The target is a bacterial acyl carrier protein: MQDFPIEELYRIMSEVFMQYDFAFRPDMGAKDVPGWDSLNHSVLMMDIGNATGVDLSPEETAKLPSIGALHALILERMAQLG

The starting antibody Fv, with heavy (HC) and light (LC) chains each numbered sequentially: VH: QVQLQESGPGLVKPSETLSLTCTVSGGSMNNGLNYWGWIRQPPGKGLEWIGSIDHMEVTYYNPSLKSRVTISVDTSKNQFSLKMNSMTAADTAVYYCARATFIILGPRRRIFLSFLDYWGQGTLVTVSS VL: QSALTQPPSVSGAPGQRVAISCTGSSAYISSGNSVHWYQQLPRTAPKLLIYGNNQRPSGVPDRFSGSQSGTSASLVITGLQPEDEADYFCQSYDKSLHVYVFGTGTKVTVL

Here is the predicted structure of the unmutated complex.
Amino acid sequence: MQDFPIEELYRIMSEVFMQYDFAFRPDMGAKDVPGWDSLNHSVLMMDIGNATGVDLSPEETAKLPSIGALHALILERMAQLG
Amino acid sequence: QVQLQESGPGLVKPSETLSLTCTVSGGSMNNGLNYWGWIRQPPGKGLEWIGSIDHMEVTYYNPSLKSRVTISVDTSKNQFSLKMNSMTAADTAVYYCARATFIILGPRRRIFLSFLDYWGQGTLVTVSS
Amino acid sequence: QSALTQPPSVSGAPGQRVAISCTGSSAYISSGNSVHWYQQLPRTAPKLLIYGNNQRPSGVPDRFSGSQSGTSASLVITGLQPEDEADYFCQSYDKSLHVYVFGTGTKVTVL
């Protein structure tokens, strides 16, 4: 299975941030999401790596402007693994 | 090698605001597993954590001090700062800045260790008329 | 009501063994929450001595060791040296509250 829909990213994010009823949107940045601090960002990158095999740097990805940008980067890096 | 240095006034009048800056050298503040903290120690007494800030500007404060404390960071200058309002004689202490480091253990049920691996030399702040 | 309690002082002669306890609730000391230790020499800043209950940073002599069992942690100094005369603090971190808690501190005196 090579697919990683954005809904799967939302599910991972909900577990990391403990935000089970939060409505994520692609245009949201980290400041829009409760619990998105630097430690949890590092945990998020680890959990994305566990789910997809993609090794994302917490430092590189901390500057991404939105969830949508993060998802696009994940898909791009997954394509490079194949 | 990371080094931290406190700067600011050593004397503050009662009811005024303390303002301290910590300058970080020998390393970047952009690591997501580092927090930048302030700790104080009244003369002859123990250590009290005041608060910390990460490079994403998220802050955490000691609940007992939260109403009076603001911590900020400027990663482009490798600096972070402390402001503490309404100072009293009970706030006389040596103030330290420090780096906190996180270690994440375990594959699924994470255990988070955090400890202060680098400390500044400390600066004595006296609250007196 | 300190969250982490240490004896105020311990003493030993050079070459002897001393132990410093750190006790708290399971919120601060448990199998899922480790204890860290700091040495503070006179008129200096604290320095990390032990982390993760029993890990020594580079440069810390192996005569310093740590352990944790239940809601108690211990720092042990063997082969006590005059330069070990200092204050020692334990510390834990609670991620759910996002707080750092220090022990009450122990002064080690070398006789």
């Amino acid at each position: 299975m090579q697919d990683f829909p954005i809904e799967e990213l939302y599910r991972i994010m909900s577990e990391v941030f403990m935000q089970y009823d939060f409505a994520f949107r692609p245009d949201m940045g980290a400041k829009d999401v409760p619990g998105w601090d630097s430690l949890n960002h590092s945990v998020l990158m680890m959990d994305i790596g566990n789910a997809t095999g993609v090794d994302l740097s917490p430092e590189e990805t901390a500057k991404l402007p939105s969830i949508g940008a993060l998802h696009a980067l994940i898909l791009e890096r997954m394509a490079q693994l194949g | 090698q990371v080094q931290l240095q406190e700067s600011g006034p050593g004397l503050v009048k009662p009811s005024e605001t303390l303002s301290l800056t910590c300058t970080v050298s020998g390393g970047s503040m952009n690591n997501g597993l580092n927090y930048w903290g302030w700790i104080r120690q009244p003369p002859g007494k123990g250590l009290e954590w005041i608060g910390s800030i990460d490079h994403m500007e998220v802050t955490y404060y000691n609940p007992s001090l939260k109403s009076r404390v603001t911590i900020s960071v400027d990663t482009s200058k490798n600096q972070f700062s402390l402001k503490m309002n309404s100072m009293t004689a009970a706030d006389t202490a040596v103030y330290y800045c420090a780096r906190a480091t996180f270690i994440i253990l375990g594959p699924r049920r994470r255990i988070f260790l955090s400890f202060l691996d680098y400390w500044g030399q400390g600066t004595l702040v006296t609250v007196s008329s | 009501q300190s969250a982490l309690t240490q004896p105020p002082s311990v003493s030993g002669a050079p070459g002897q063994r001393v132990a410093i306890s750190c006790t708290g609730s399971s919120a601060y000391i448990s199998s899922g929450n480790s204890v860290h230790w700091y040495q503070q020499l006179p008129r200096t800043a604290p320095k990390l001595l032990i982390y993760g209950n029993n890990q020594r940073p580079s440069g810390v002599p192996d005569r310093f060791s740590g352990s944790q069992s239940g809601t108690s942690a211990s720092l042990v100094i063997t082969g006590l040296q005059p330069e070990d005369e200092a204050d020692y603090f334990c510390q834990s971190y609670d991620k759910s509250l996002h707080v750092y808690v220090f022990g009450t501190g122990t002064k080690v005196t070398v006789l």

All structures and binding effects here are computed predictions, not experimental measurements.

Q: HC G32 hydrogen-bonds through its backbone to target S38, HC I104 packs against target L39 and M46, and LC K95 against L39. What follows from HC G32->Y, HC I104->Y and LC K95->S?

A: Computed binding drops sharply. The model cannot place the antibody reliably, and no single change can be blamed.

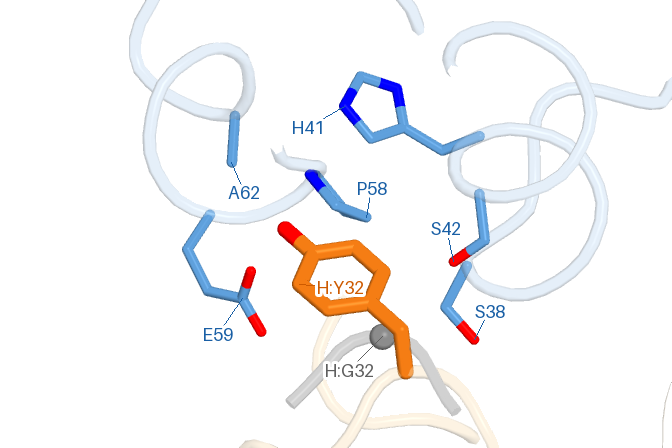
HC G32->Y near target S38, H41 and P58, with the old side chain gray, the new one orange and target residues blue. These views use one predicted model apiece and draw its polar contacts as dashes; the text follows the consensus of the predictions, so the two can differ.

Q: HC D54 rests against target S38 and hydrogen-bonds to its backbone. What does HC D54->N do?

A: It is predicted to be very harmful, leaving no dependable pose. Asparagine keeps the size but replaces a carboxylate with a neutral amide, so the charged hydrogen-bond acceptor probably matters.

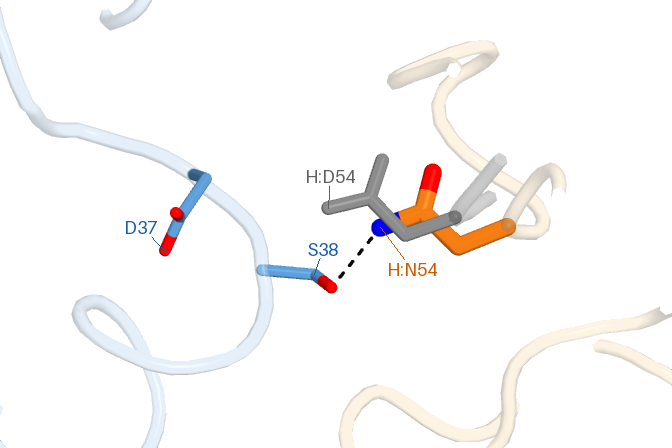
HC D54->N beside target D37 and S38.

Q: HC L33 only grazes target S38, L39 and S42. How does HC L33->T fare?

A: It is predicted to be harmless but no improvement, and is not kept. Threonine makes no lasting contact, while nearby hydrogen bonds to S38 rearrange. The leucine apparently contributes little.

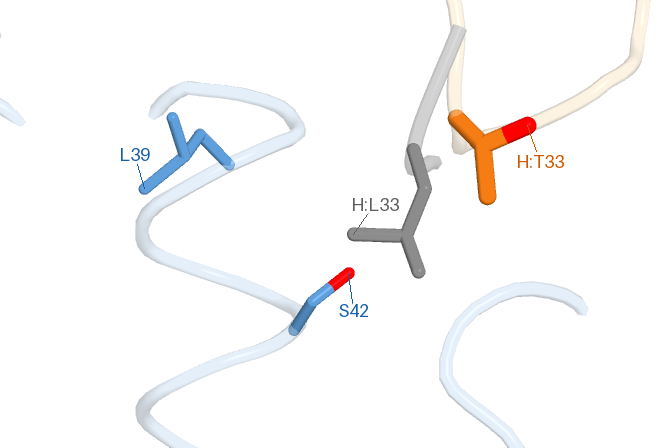
HC L33->T near target L39 and S42.

Q: HC Y35 packs against target L39, HC D54 bonds to target S38, and HC I104 touches target L39 and M46. What about HC Y35->T, D54->N and I104->F?

A: Computed binding falls steeply, with no reliable pose. HC D54->N does this alone, so the other changes cannot be judged.

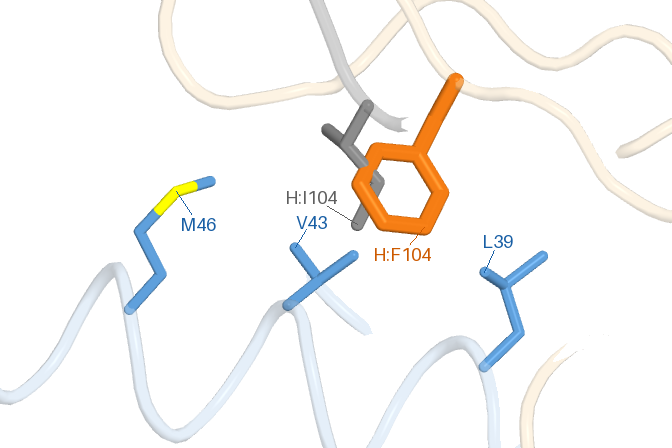
HC I104->F with target L39, V43 and M46.

Q: HC N30 brushes target E59, HC V58 lies against target D37, and HC F112 covers target L39 and V43. What happens with HC N30->L, V58->I and F112->M?

A: The trio is predicted to diminish binding greatly. The complex becomes uncertain; losing the ring over L39 and V43 is one possible cause.

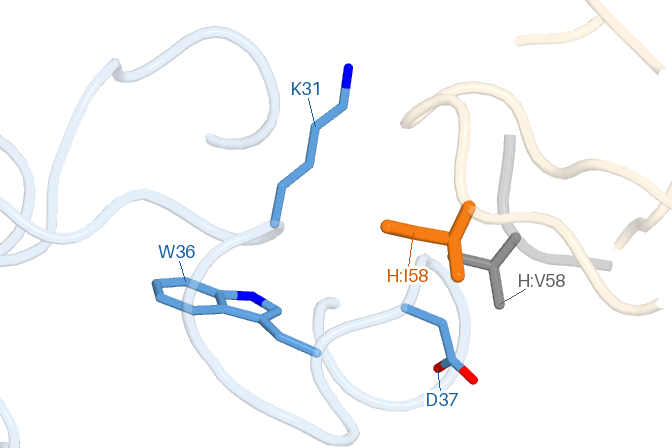
HC V58->I near target K31, W36 and D37.

Q: HC N31 skims target S38 and E59. What if HC N31->T joins HC V58->A, beside target D37, and HC F112->W, over target L39 and V43?

A: Computed binding goes far down, without a trustworthy pose. Tryptophan may be too bulky, or alanine too small, but neither is tested alone.

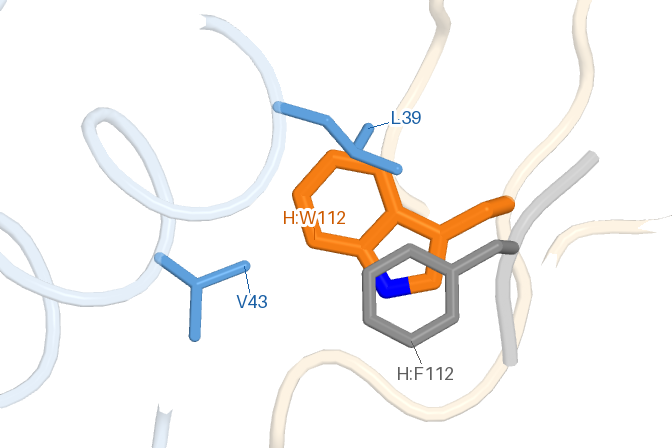
HC F112->W with target L39 and V43.

Q: HC M56 packs against target D37 and S38. How does HC M56->I fare with HC N31->R, near target S38 and E59, and HC F112->I, over target L39 and V43?

A: This is predicted to be very harmful, and no convincing complex forms. Branched isoleucine may fit poorly in place of flexible methionine or flat phenylalanine.

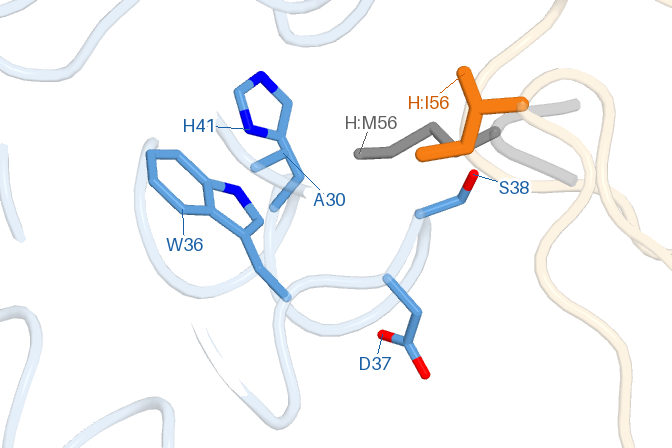
HC M56->I near target D37, S38 and H41.

Q: HC Y35 touches target L39, while HC D54 and Y60 hydrogen-bond to target S38 and D37, respectively. What comes of HC Y35->S, D54->S and Y60->F?

A: Computed binding plunges, and the pose is unresolved. Removing a ring, a carboxylate and a hydroxyl together probably strips too much support from this stretch of the target.

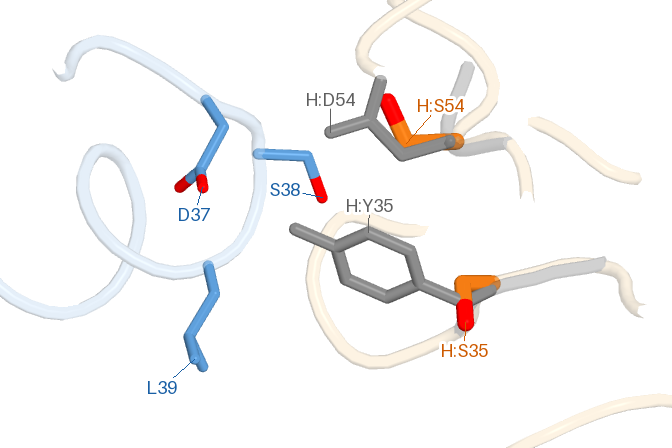
HC D54->S and Y35->S near target D37, S38 and L39, with the variant overlaid on the baseline pose.

Q: HC G32 offers only its backbone hydrogen bond to target S38. What does HC G32->L do?

A: It is predicted to boost binding greatly and becomes the baseline. Leucine packs against target S38, H41, P58 and E59, probably filling space that glycine leaves empty. HC Y35 gains a hydrogen bond to the target L39 backbone, and HC D54 and M56 gain bonds to S38.

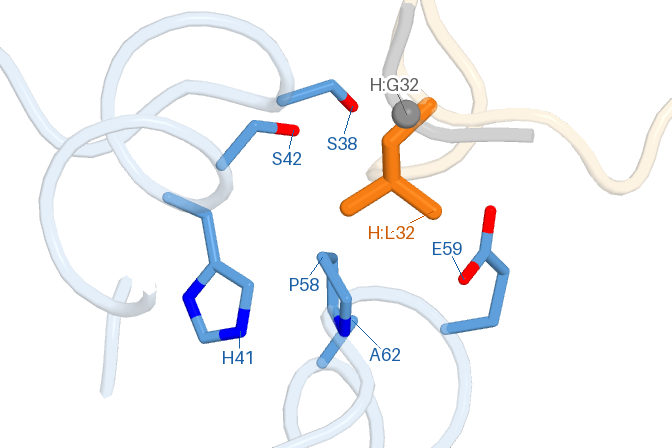
HC G32->L among target S38, H41, P58 and E59.

Q: HC H55 grazes target S38, HC V58 packs against target D37, and LC H98 just reaches D37. What about HC H55->V, HC V58->N and LC H98->R?

A: Computed binding goes up, and all three enter the baseline. LC R98 forms a salt bridge with D37, HC N58 keeps the packing, and HC V55 stays marginal. HC L32 now reaches target A62, though HC M56 loses its bond to S38. Polar neighbors may suit the acidic D37, but the credit cannot be divided.

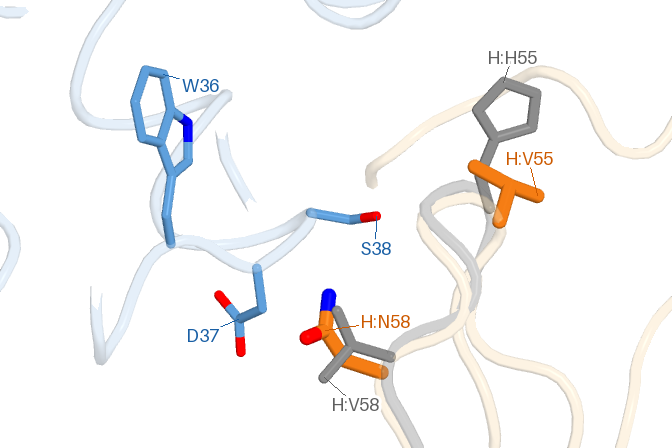
HC V58->N and H55->V near target W36, D37 and S38.

Q: HC L32 sits among target S38, H41, P58, E59 and A62. HC Y35 contacts target D37, S38 and L39, and LC R98 pairs with D37. What follows from HC L32->F, HC Y35->W and LC R98->S?

A: The set is predicted to be helpful and becomes the baseline. HC F32 keeps the same packing partners, its backbone bonding to S38 instead of E59. HC W35 hydrogen-bonds to S38, and LC K95 gains packing on L39 and a hydrogen bond to target N40. The larger rings may fit more snugly, and the lost salt bridge appears dispensable here.

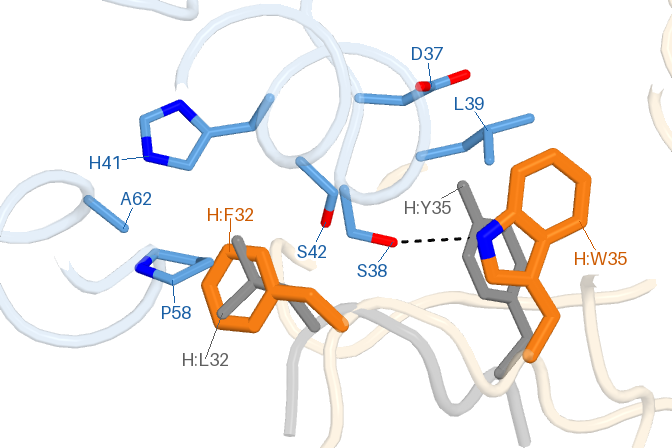
HC L32->F and Y35->W near target S38, L39, H41 and P58.

Q: HC F32 occupies the patch around target H41 and P58, HC W35 bonds to target S38, and HC F102 packs against target L39. What happens with HC F32->L, W35->Y and F102->I?

A: Computed binding goes down. HC L32 and I102 keep their predecessors' contacts, but HC Y35 only brushes target D37, S38 and L39. The lost hydrogen bond may contribute, as may the smaller side chains.

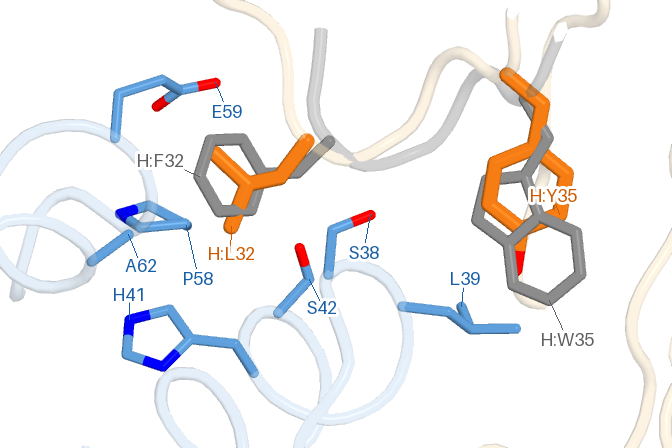
HC F32->L and W35->Y near target S38, L39, H41 and P58.

Q: HC R110 forms a salt bridge with target D47. HC L33 skims target L39 and S42, and LC Y93 skims L39. How do HC L33->P, HC R110->L and LC Y93->R fare?

A: They are predicted to diminish binding markedly. None of the new residues holds a contact. HC F32 loses its bond to target S38, HC F112 leaves target V43, and LC K95 stops packing on L39. The missing charge pair is a plausible cause, though proline could also distort its loop.

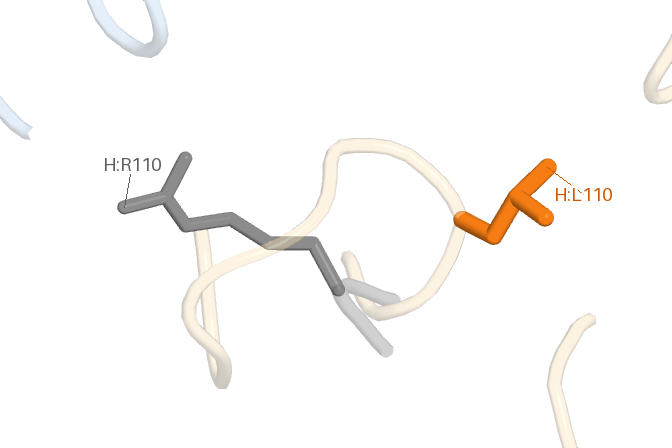
HC R110->L, with the baseline binder overlaid on the new pose and no target residue close enough to draw.

Q: HC D54 bonds to target S38 while close to the like-charged target D37. HC N58 touches D37, and HC F102 touches target L39. What about HC D54->L, N58->R and F102->W?

A: Computed binding drops heavily, with no credible pose. Leucine cannot supply the aspartate's hydrogen bonds, although the other changes may also hurt.

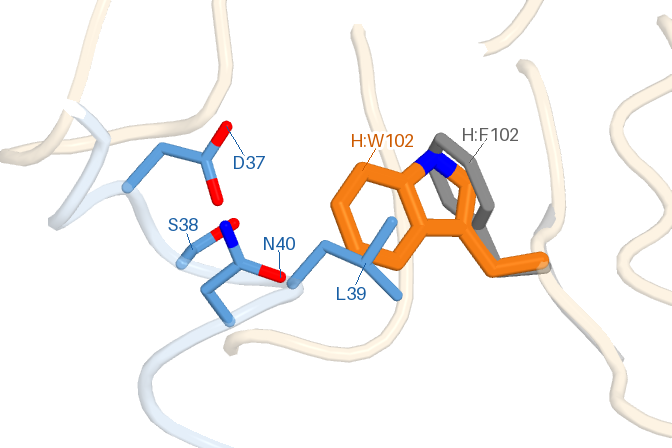
HC F102->W near target D37, S38, L39 and N40, with the variant overlaid on the baseline pose.

Q: HC R110 pairs with target D47. What does HC R110->K do?

A: Computed binding holds about level, so the baseline keeps arginine. Lysine preserves the salt bridge and packs against target V43, suggesting that either long, positive side chain serves.

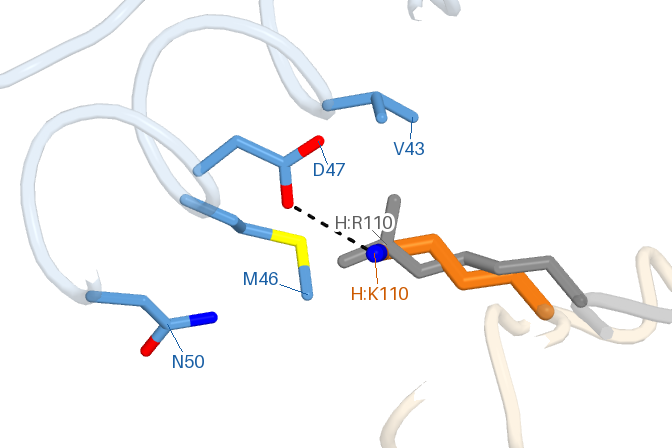
HC R110->K with target V43, M46, D47 and N50.

Q: HC N58 packs against target D37, HC Y60 hydrogen-bonds to it, and HC R110 pairs with target D47. What comes of HC N58->D, Y60->R and R110->S?

A: The variant is predicted to be very harmful. HC R60 forms a salt bridge with D37, and HC R109 takes over D47 as HC S110 loses contact. However, HC I104 leaves target M46, and LC K95 leaves target L39 and N40. HC D58 still lies against D37 and may repel it. New salt bridges apparently do not offset these costs.

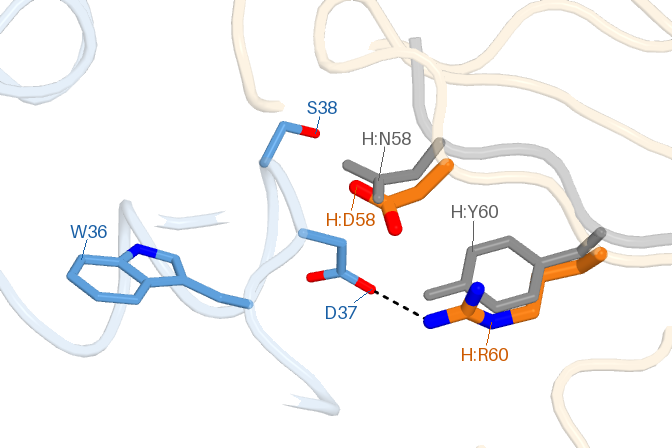
HC N58->D and Y60->R near target W36, D37 and S38.

Q: HC F32 packs against target S38, H41, P58, E59 and A62. What happens with HC F32->P?

A: Computed binding goes down sharply. Proline keeps the backbone bond to S38 but misses H41 and A62, and amid other shifts HC I104 loses target L39. Its small ring probably underfills the patch and constrains the loop.

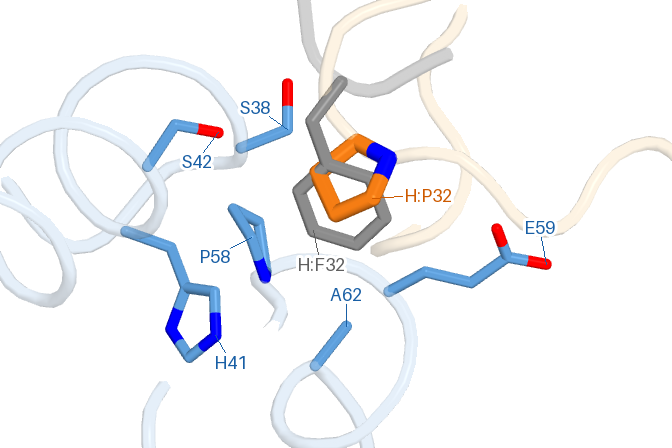
HC F32->P among target S38, H41, P58, E59 and A62.

Q: HC D54 hydrogen-bonds to the backbone and side chain of target S38, close to negatively charged target D37. What does HC D54->L do alone?

A: It is predicted to be very harmful, and no reliable pose remains. As with asparagine, any relief of repulsion seems outweighed by losing the carboxylate at S38.

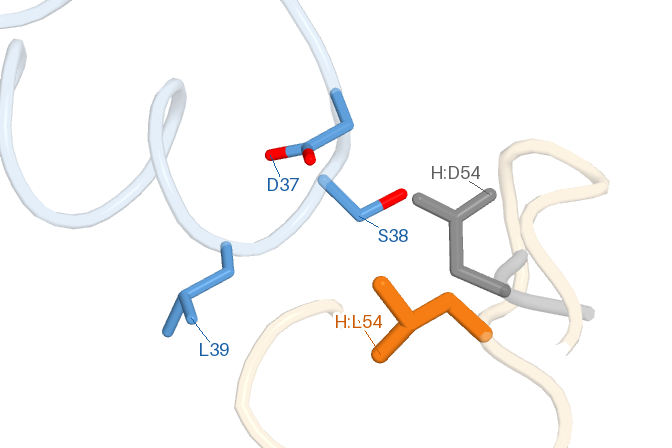
HC D54->L beside target D37, S38 and L39.

The best design carries HC G32->F, Y35->W, H55->V and V58->N, plus LC H98->S. It has a confidently modelled interface and far better predicted binding than the start: VH: QVQLQESGPGLVKPSETLSLTCTVSGGSMNNFLNWWGWIRQPPGKGLEWIGSIDVMENTYYNPSLKSRVTISVDTSKNQFSLKMNSMTAADTAVYYCARATFIILGPRRRIFLSFLDYWGQGTLVTVSS VL: QSALTQPPSVSGAPGQRVAISCTGSSAYISSGNSVHWYQQLPRTAPKLLIYGNNQRPSGVPDRFSGSQSGTSASLVITGLQPEDEADYFCQSYDKSLSVYVFGTGTKVTVL

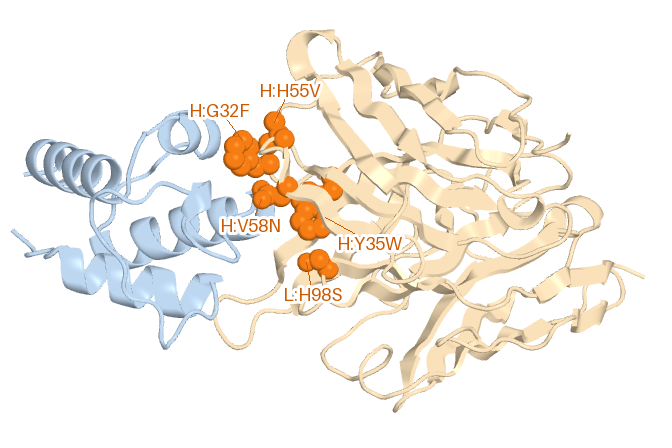
The final complex, with the target pale blue, the binder pale orange and side chains that differ from the start as orange spheres.

The predictions favor a large hydrophobic side chain at HC 32, leucine or phenylalanine, against target H41, P58, E59 and A62. They also favor aspartate at HC 54 to hydrogen-bond with target S38. Glycine or proline at HC 32, and asparagine or leucine at HC 54, are best avoided.

Other preferences are less certain, resting largely on combined changes. The best model uses HC W35 to bond with target S38, and HC M56, N58 and Y60 around target D37. HC F102, I104 and F112 cover the hydrophobic surface of target L39, V43 and M46, while LC K95 reaches L39 and N40. Arginine or lysine at HC 110 suits target D47. The predictions argue against giving up this packing for extra salt bridges.